Designing a minibinder against the methyltransferase RsmD

A surface made of strands, loops and the end of a helix poses an awkward chemical problem. It mixes charged side chains and exposed backbone with small nonpolar patches, and a binder must compensate for the water it strips from each polar group. The target here, the 16S rRNA (guanine(966)-N(2))-methyltransferase RsmD from Bacteria division WOR-3, presented such a surface to a 72-residue minibinder. All structures and outcomes below were computed, and none was measured.

Target sequence: MRVSSGRYKGRELEYPRAGLRPTKAITRQAMFNIIGTRVRGARACDLYAGGGSLGIEALSRGAASVVFIEQQATVLRFLRANVRGLPDATVIRGDVLRVLKKLADAGFDLVLADPPYLHELVQATIDRSAEFGVLGPDGWFVAEHHRREMPLAPAGWEMVKQGDYGDTMVSVMRRMA

Starting binder: SIEEVYERLKRAAKKLENNPSRKKVLERFLERVRKLRDGGGSEEDREVVIAVVQQQIDLVENGVPNAAADDQ

A model of the two together, with the target as the first chain:
């Protein structure tokens, strides 16, 4: 899998032959088309990072920094290899729902989430992010999720946009003013 | 060392007088790092907080623009 745009365009990302796949190229492109110039200078967080395709794309397109969160040791080996040599990439091993508490008040400008489908994680992740103030006042929370797992904006947040890409949806939320 | 991180964070927060929202983020971390210096928190919590703080300090020290400043 290759980084599609920005200063690291063409960088090869390693993924295992089975068990871990990058976010589909079409969906990743759709997410970053929606994000647009908001990625530039953003302090970003990649929840459920996998091999890092979303967070690394953000760095390539001008994010100031990315914190990557991934739980599984075997996945982390690929993630750490894929971010090797990239400045401003921080990798944290842990369960996303537990790590979000440790990131309380971090105020990220951009939070990217691609949780495993159909495990009731997308709503839980959004709710915990709101609970702990992980998203900054001007930040966007961008989630990829299955069409059968439609999230609701928690209290104090609003849905900005939703994109339909077949079985895959992209939902964008922000904090209300 | 944690003392070194604390002092760097304090200096970084002072450099952000022209960006009050980002300064406020660093001031919250300054308080959390102070508590960790005083022996609070678990080792896992310490590692996570310090890693994120070091990243934020590096951004300030290298003069990286903040996306929130582009809202103007």

In the starting model, the binder's second helix lay against the target loop around Asp105 and Ala106, while its third helix reached from target Lys102 across the strands to Ser65 and Arg43. Each variant was made from the running best, initially this design, and compared with it.

1. Ser21→Gln ranked worse and was dropped. Ser21, in the binder's second helix, had made no lasting contact with the target, yet the glutamine variant could not be placed reliably. The contacts offered no explanation.

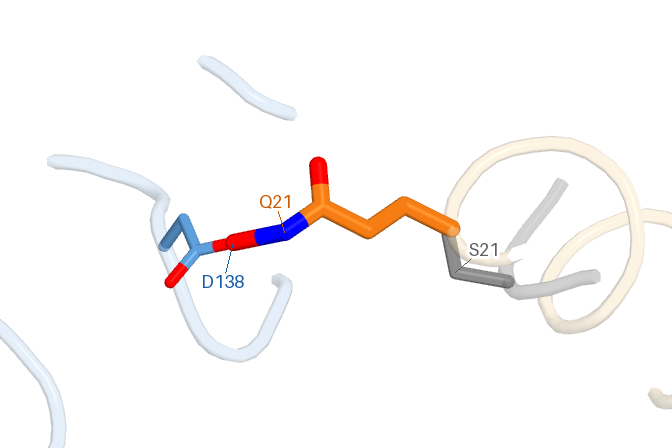
Ser21→Gln near target Asp138, with the old side chain in gray, the new one in orange and the target in blue. Only one of the repeated predictions is pictured each time, with dashes for its possible hydrogen bonds; a bond that most other predictions lack is treated as absent in the text.

2. Arg22→Asp ranked far worse and was discarded. The binder's arginine had sat near the similarly charged target Arg43, so an acid might have seemed a better partner. Instead, the binding arrangement became uncertain, suggesting that this one charge pair did not capture the position's surroundings.

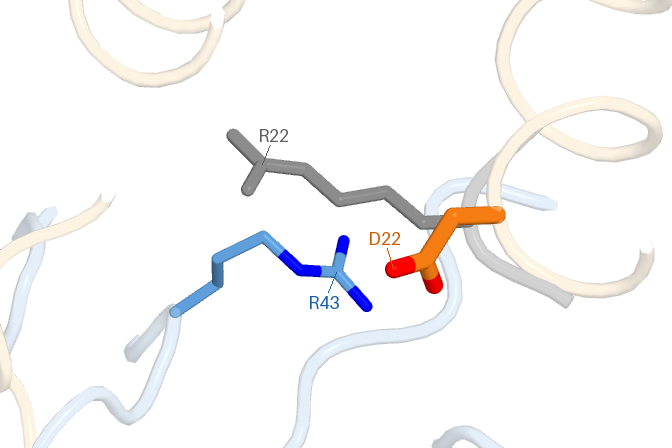
Arg22→Asp beside target Arg43, with the variant laid onto the earlier design's pose.

3. Gln56→Phe ranked better and became the running best. On the third helix, glutamine had only grazed target Arg43 and Ser65, whereas phenylalanine rested against Arg43, plausibly because an aromatic face suits arginine's flat, charged end. Elsewhere, binder Ser21 and Arg22 gained hydrogen bonds to target Asp138 and the Gly41 backbone, respectively, and binder Val25 met target Gly107.

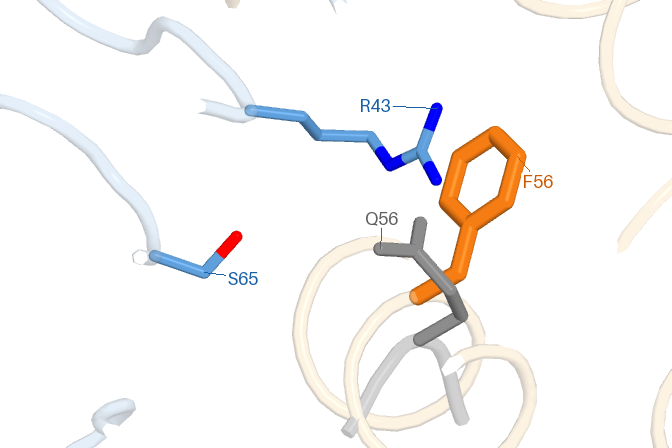
Gln56→Phe with target Arg43 and Ser65.

4. With Phe29→Trp, the design ranked lower, so phenylalanine stayed. Tryptophan kept this second-helix position against target Asp105 and Ala106, reached Leu103 and hydrogen-bonded to the Asp105 backbone. Binder Arg32, however, lost its packing against target Ala104, hinting that the larger ring disturbed its neighbors.

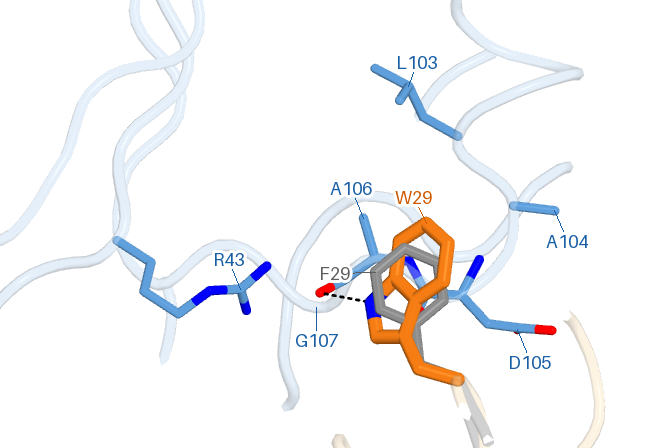
Phe29→Trp among target Leu103, Ala104, Asp105 and Ala106.

5. Val64→His left the ranking essentially unchanged and was not kept. This binder loop residue had merely brushed target Gly41 and Ala64, and histidine found no regular partner, so little was lost or gained.

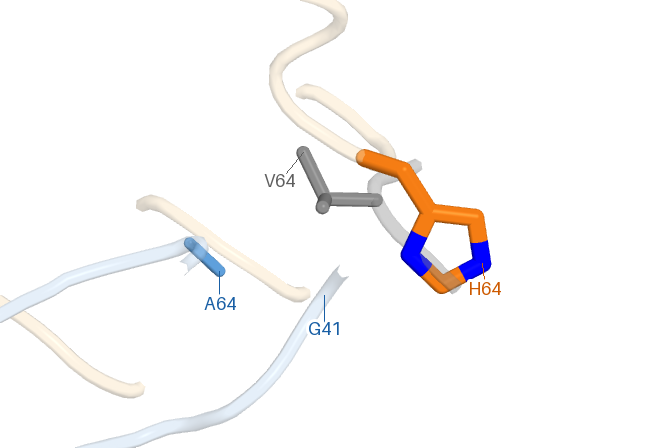
Val64→His near target Gly41 and Ala64.

6. Ser21→Glu + Pro65→Tyr ranked higher, and both swaps were carried forward. In the binder's loop, tyrosine hydrogen-bonded to the backbone of target Gly41, which proline had scarcely reached. Glutamate gave up serine's hydrogen bond to target Asp138 and put a like charge beside it. Tyrosine's chemistry looked the more favorable, but this variant could not apportion the credit.

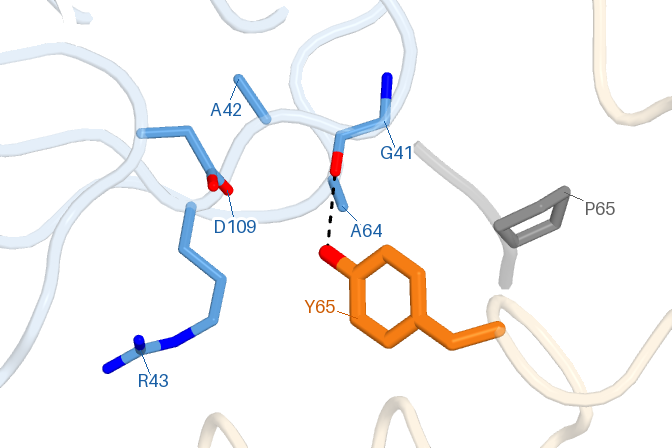
Pro65→Tyr with target Gly41, Ala42 and Arg43.

7. Phe56→Leu ranked worse and was set aside. Leucine still lay against target Arg43, but binder Tyr65 lost its bond to target Gly41, and binder Arg28 its salt bridge with target Asp105. Nonpolar character alone apparently did not replace the ring.

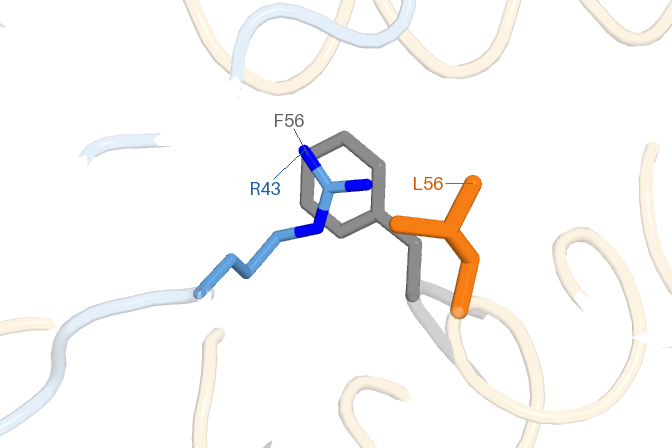
Phe56→Leu against target Arg43.

8. Ala51→Met ranked level with the running best, which kept its alanine. The longer side chain turned a glancing contact between the third helix and target Thr90 into packing, while binder Arg32 lost a hydrogen bond to target Ala104. The two changes may have offset each other.

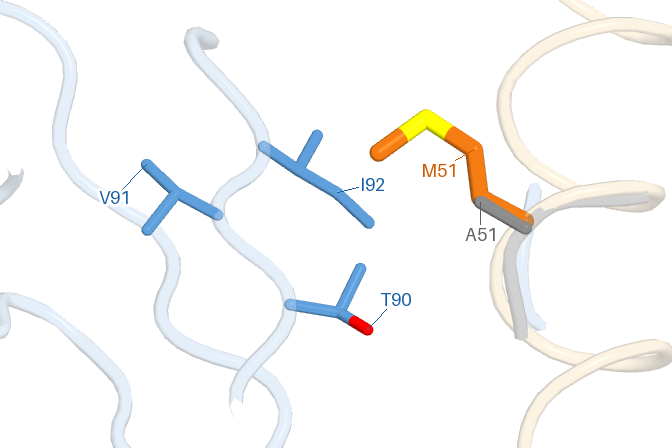
Ala51→Met beside target Thr90, Val91 and Ile92.

9. Phe29→Lys + Arg32→Met ranked far lower, and neither swap survived. Phenylalanine had covered target Asp105 and Ala106, and arginine had hydrogen-bonded to the backbone of target Lys102 and Ala104. With both the ring and the donor gone from the second helix, no dependable arrangement emerged. Either loss could have been responsible.

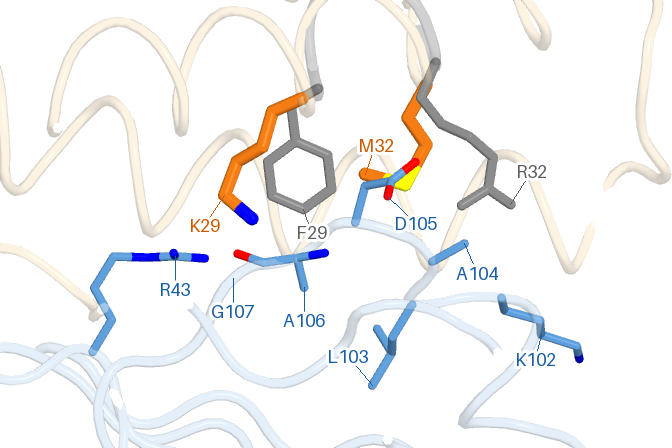
Phe29→Lys + Arg32→Met laid onto the earlier design's pose, near target Lys102 through Gly107.

10. The reversion Phe56→Gln ranked far worse and was rejected. It removed the ring from target Arg43 and left the binder's placement in doubt. Glutamine had allowed a defined complex at the start, but both direct comparisons favored phenylalanine.

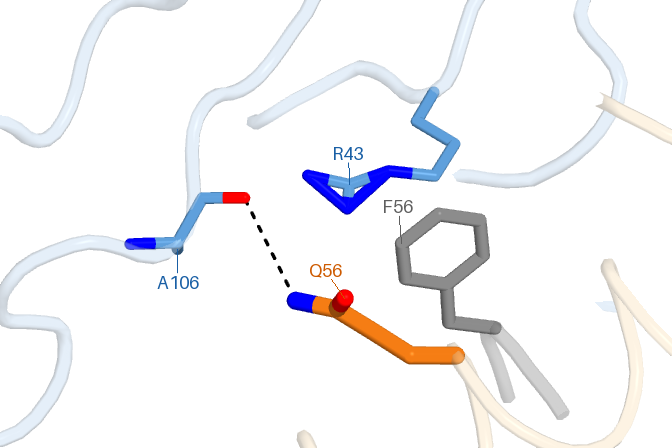
Phe56→Gln with target Arg43 and Ala106.

11. Val25→Ile ranked better, giving a new running best. Both side chains sat against target Gly107 from the second helix. Because glycine has no side chain, isoleucine's extra carbon may have filled the space above the loop more snugly, although it gained no new partner.

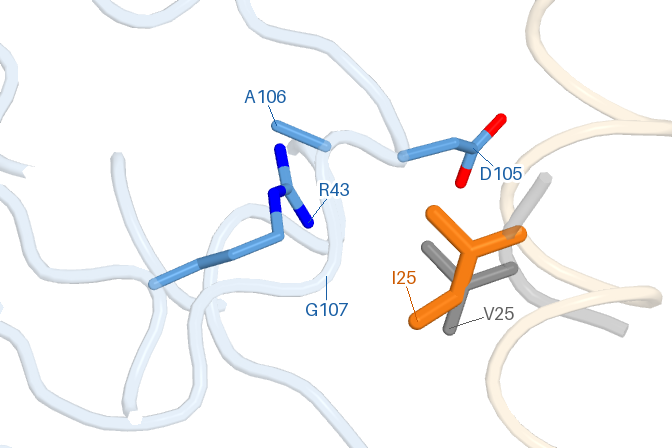
Val25→Ile near target Ala106 and Gly107.

12. With Arg22→Met, the design ranked far lower, and arginine was retained. By this stage binder Arg22 formed a salt bridge with target Asp109, which neutral methionine only skimmed. Binder Ile25 also left target Gly107, and binder Tyr65 lost its bond to target Gly41. A preference for positive charge near Asp109 would also fit the earlier result with aspartate.

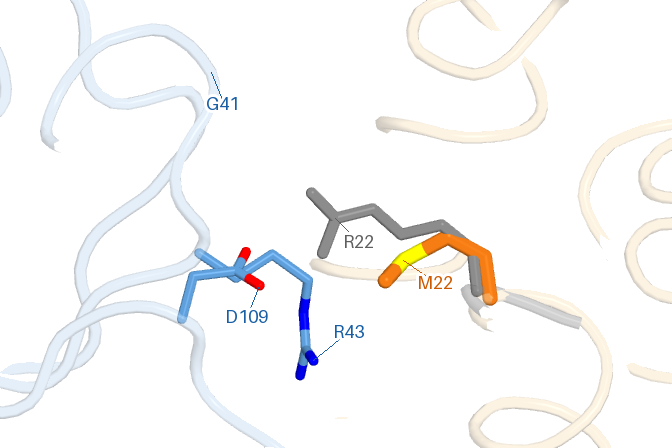
Arg22→Met with target Gly41, Arg43 and Asp109.

13. Phe29→Trp + Tyr65→Ile ranked far worse and was abandoned. Tryptophan again bonded to the backbone of target Asp105. Isoleucine preserved the packing that tyrosine now made against target Arg43, but lost the hydrogen bond to Gly41. Since tryptophan alone had cost less in an earlier design, removing tyrosine probably added to the damage.

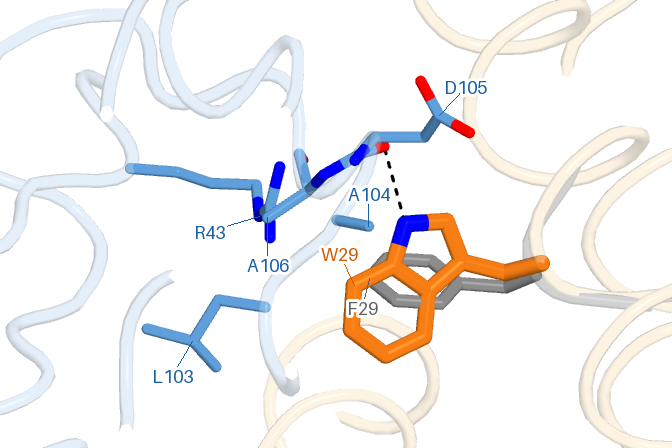
Phe29→Trp beside target Leu103, Asp105 and Ala106.

14. Gln55→Thr ranked lower, so glutamine remained. From the third helix it had leaned on target Ser65 and hydrogen-bonded to Thr90 and the backbones of Val66 and Asp88. Threonine made only marginal contact with target Ser65 and Thr90. Though polar, it was presumably too short to span that network.

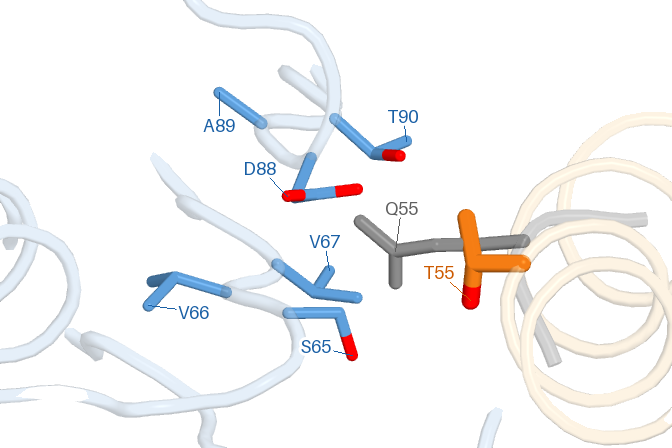
Gln55→Thr among target Ser65, Val66, Asp88 and Thr90.

15. Arg32→Lys ranked about the same and was not adopted. Lysine reproduced both hydrogen bonds to the backbone of target Lys102 and Ala104, suggesting that either long, positive donor could serve. Binder Arg28 lost its salt bridge with target Asp105 at no evident cost.

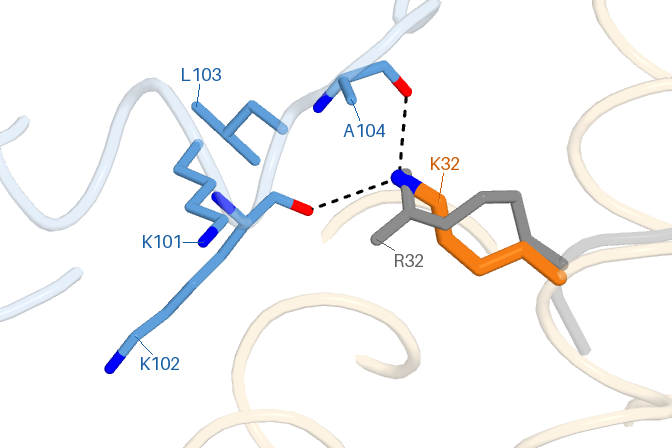
Arg32→Lys with target Lys102 and Ala104.

16. Arg28→Tyr + Asp45→Glu ranked neither clearly higher nor lower, leaving the running best in place. Tyrosine, on the second helix, stayed against target Asp105 without the salt bridge. Glutamate, on the third, met target Lys102 as aspartate had. The bridge again looked dispensable, though compensation between the swaps remained possible.

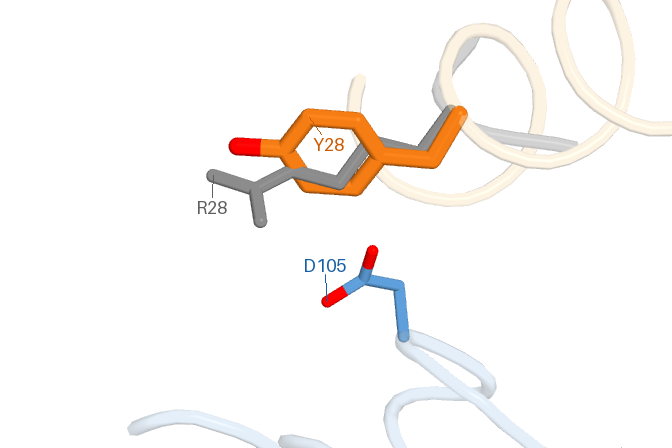
Arg28→Tyr against target Asp105.

17. Glu21→Asn ranked worse, and glutamate stayed. Asparagine replaced an apparent repulsion from target Asp138 with a hydrogen bond, so the contacts did not account for the result. An effect on the binder's own helix was one possibility.

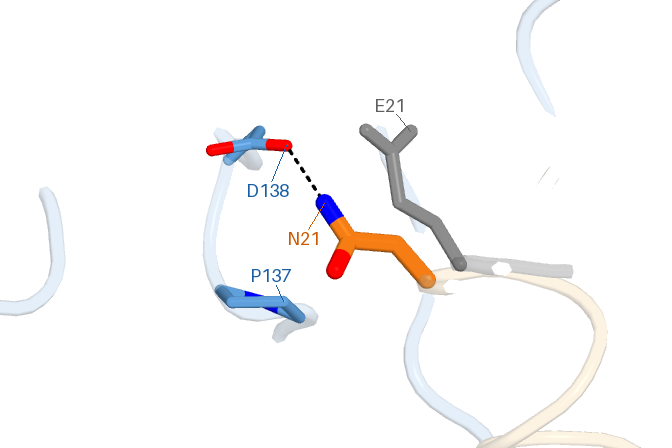
Glu21→Asn near target Pro137 and Asp138.

18. The double reversion Phe56→Gln + Tyr65→Pro ranked far lower and was not kept. Glutamine touched target Arg43 and even hydrogen-bonded to it, but proline lost the bond to target Gly41, and binder Arg22 lost its bridge to target Asp109. Glutamine alone had already been very costly, so proline's share could not be judged.

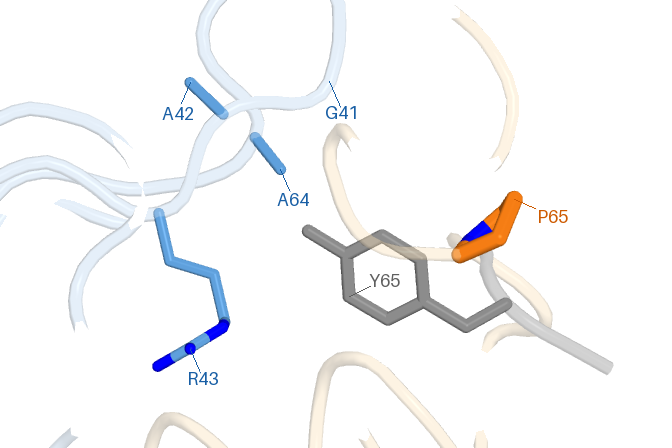
Tyr65→Pro with target Gly41, Arg43 and Ala64.

The best design overall was variant 11, carrying Ser21→Glu + Val25→Ile + Gln56→Phe + Pro65→Tyr. It ranked far better than the start, and its interface was predicted with confidence.

Final binder: SIEEVYERLKRAAKKLENNPERKKILERFLERVRKLRDGGGSEEDREVVIAVVQQFIDLVENGVYNAAADDQ

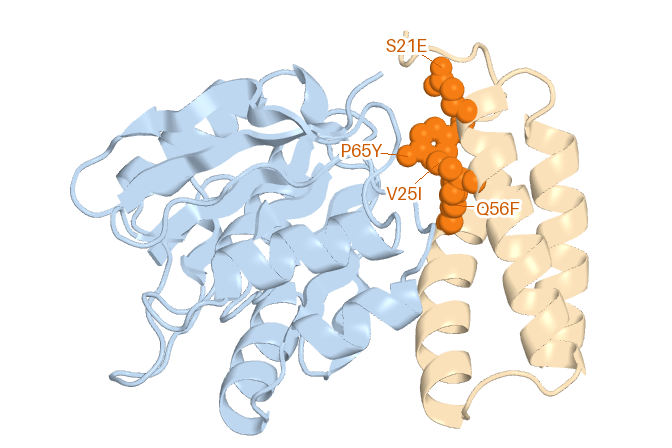
The final complex, with the target in pale blue, the binder in pale orange and side chains that differ from the start as orange spheres.

The predictions favored a binder that combined close packing with hydrogen bonds to the target's backbone. On the second helix, they favored arginine at 22 for target Asp109, isoleucine at 25 over target Gly107, and phenylalanine at 29 against target Ala106, with either arginine or lysine at 32 reaching the backbone of target Lys102 and Ala104. On the third helix, they favored glutamine's long amide at 55 and an aromatic ring at 56 against target Arg43. Tyrosine at binder position 65, bonded to target Gly41, was supported only by paired swaps, and glutamate was preferred to asparagine at 21 for unclear reasons. Binder positions 28, 45, 51 and 64 tolerated the swaps tried.

The changes to avoid in the binder, according to these models, were removing the positive charge at 22, enlarging the ring at 29, shortening the side chain at 55 and giving up the ring at 56. An added hydrogen bond did not by itself ensure better predicted binding.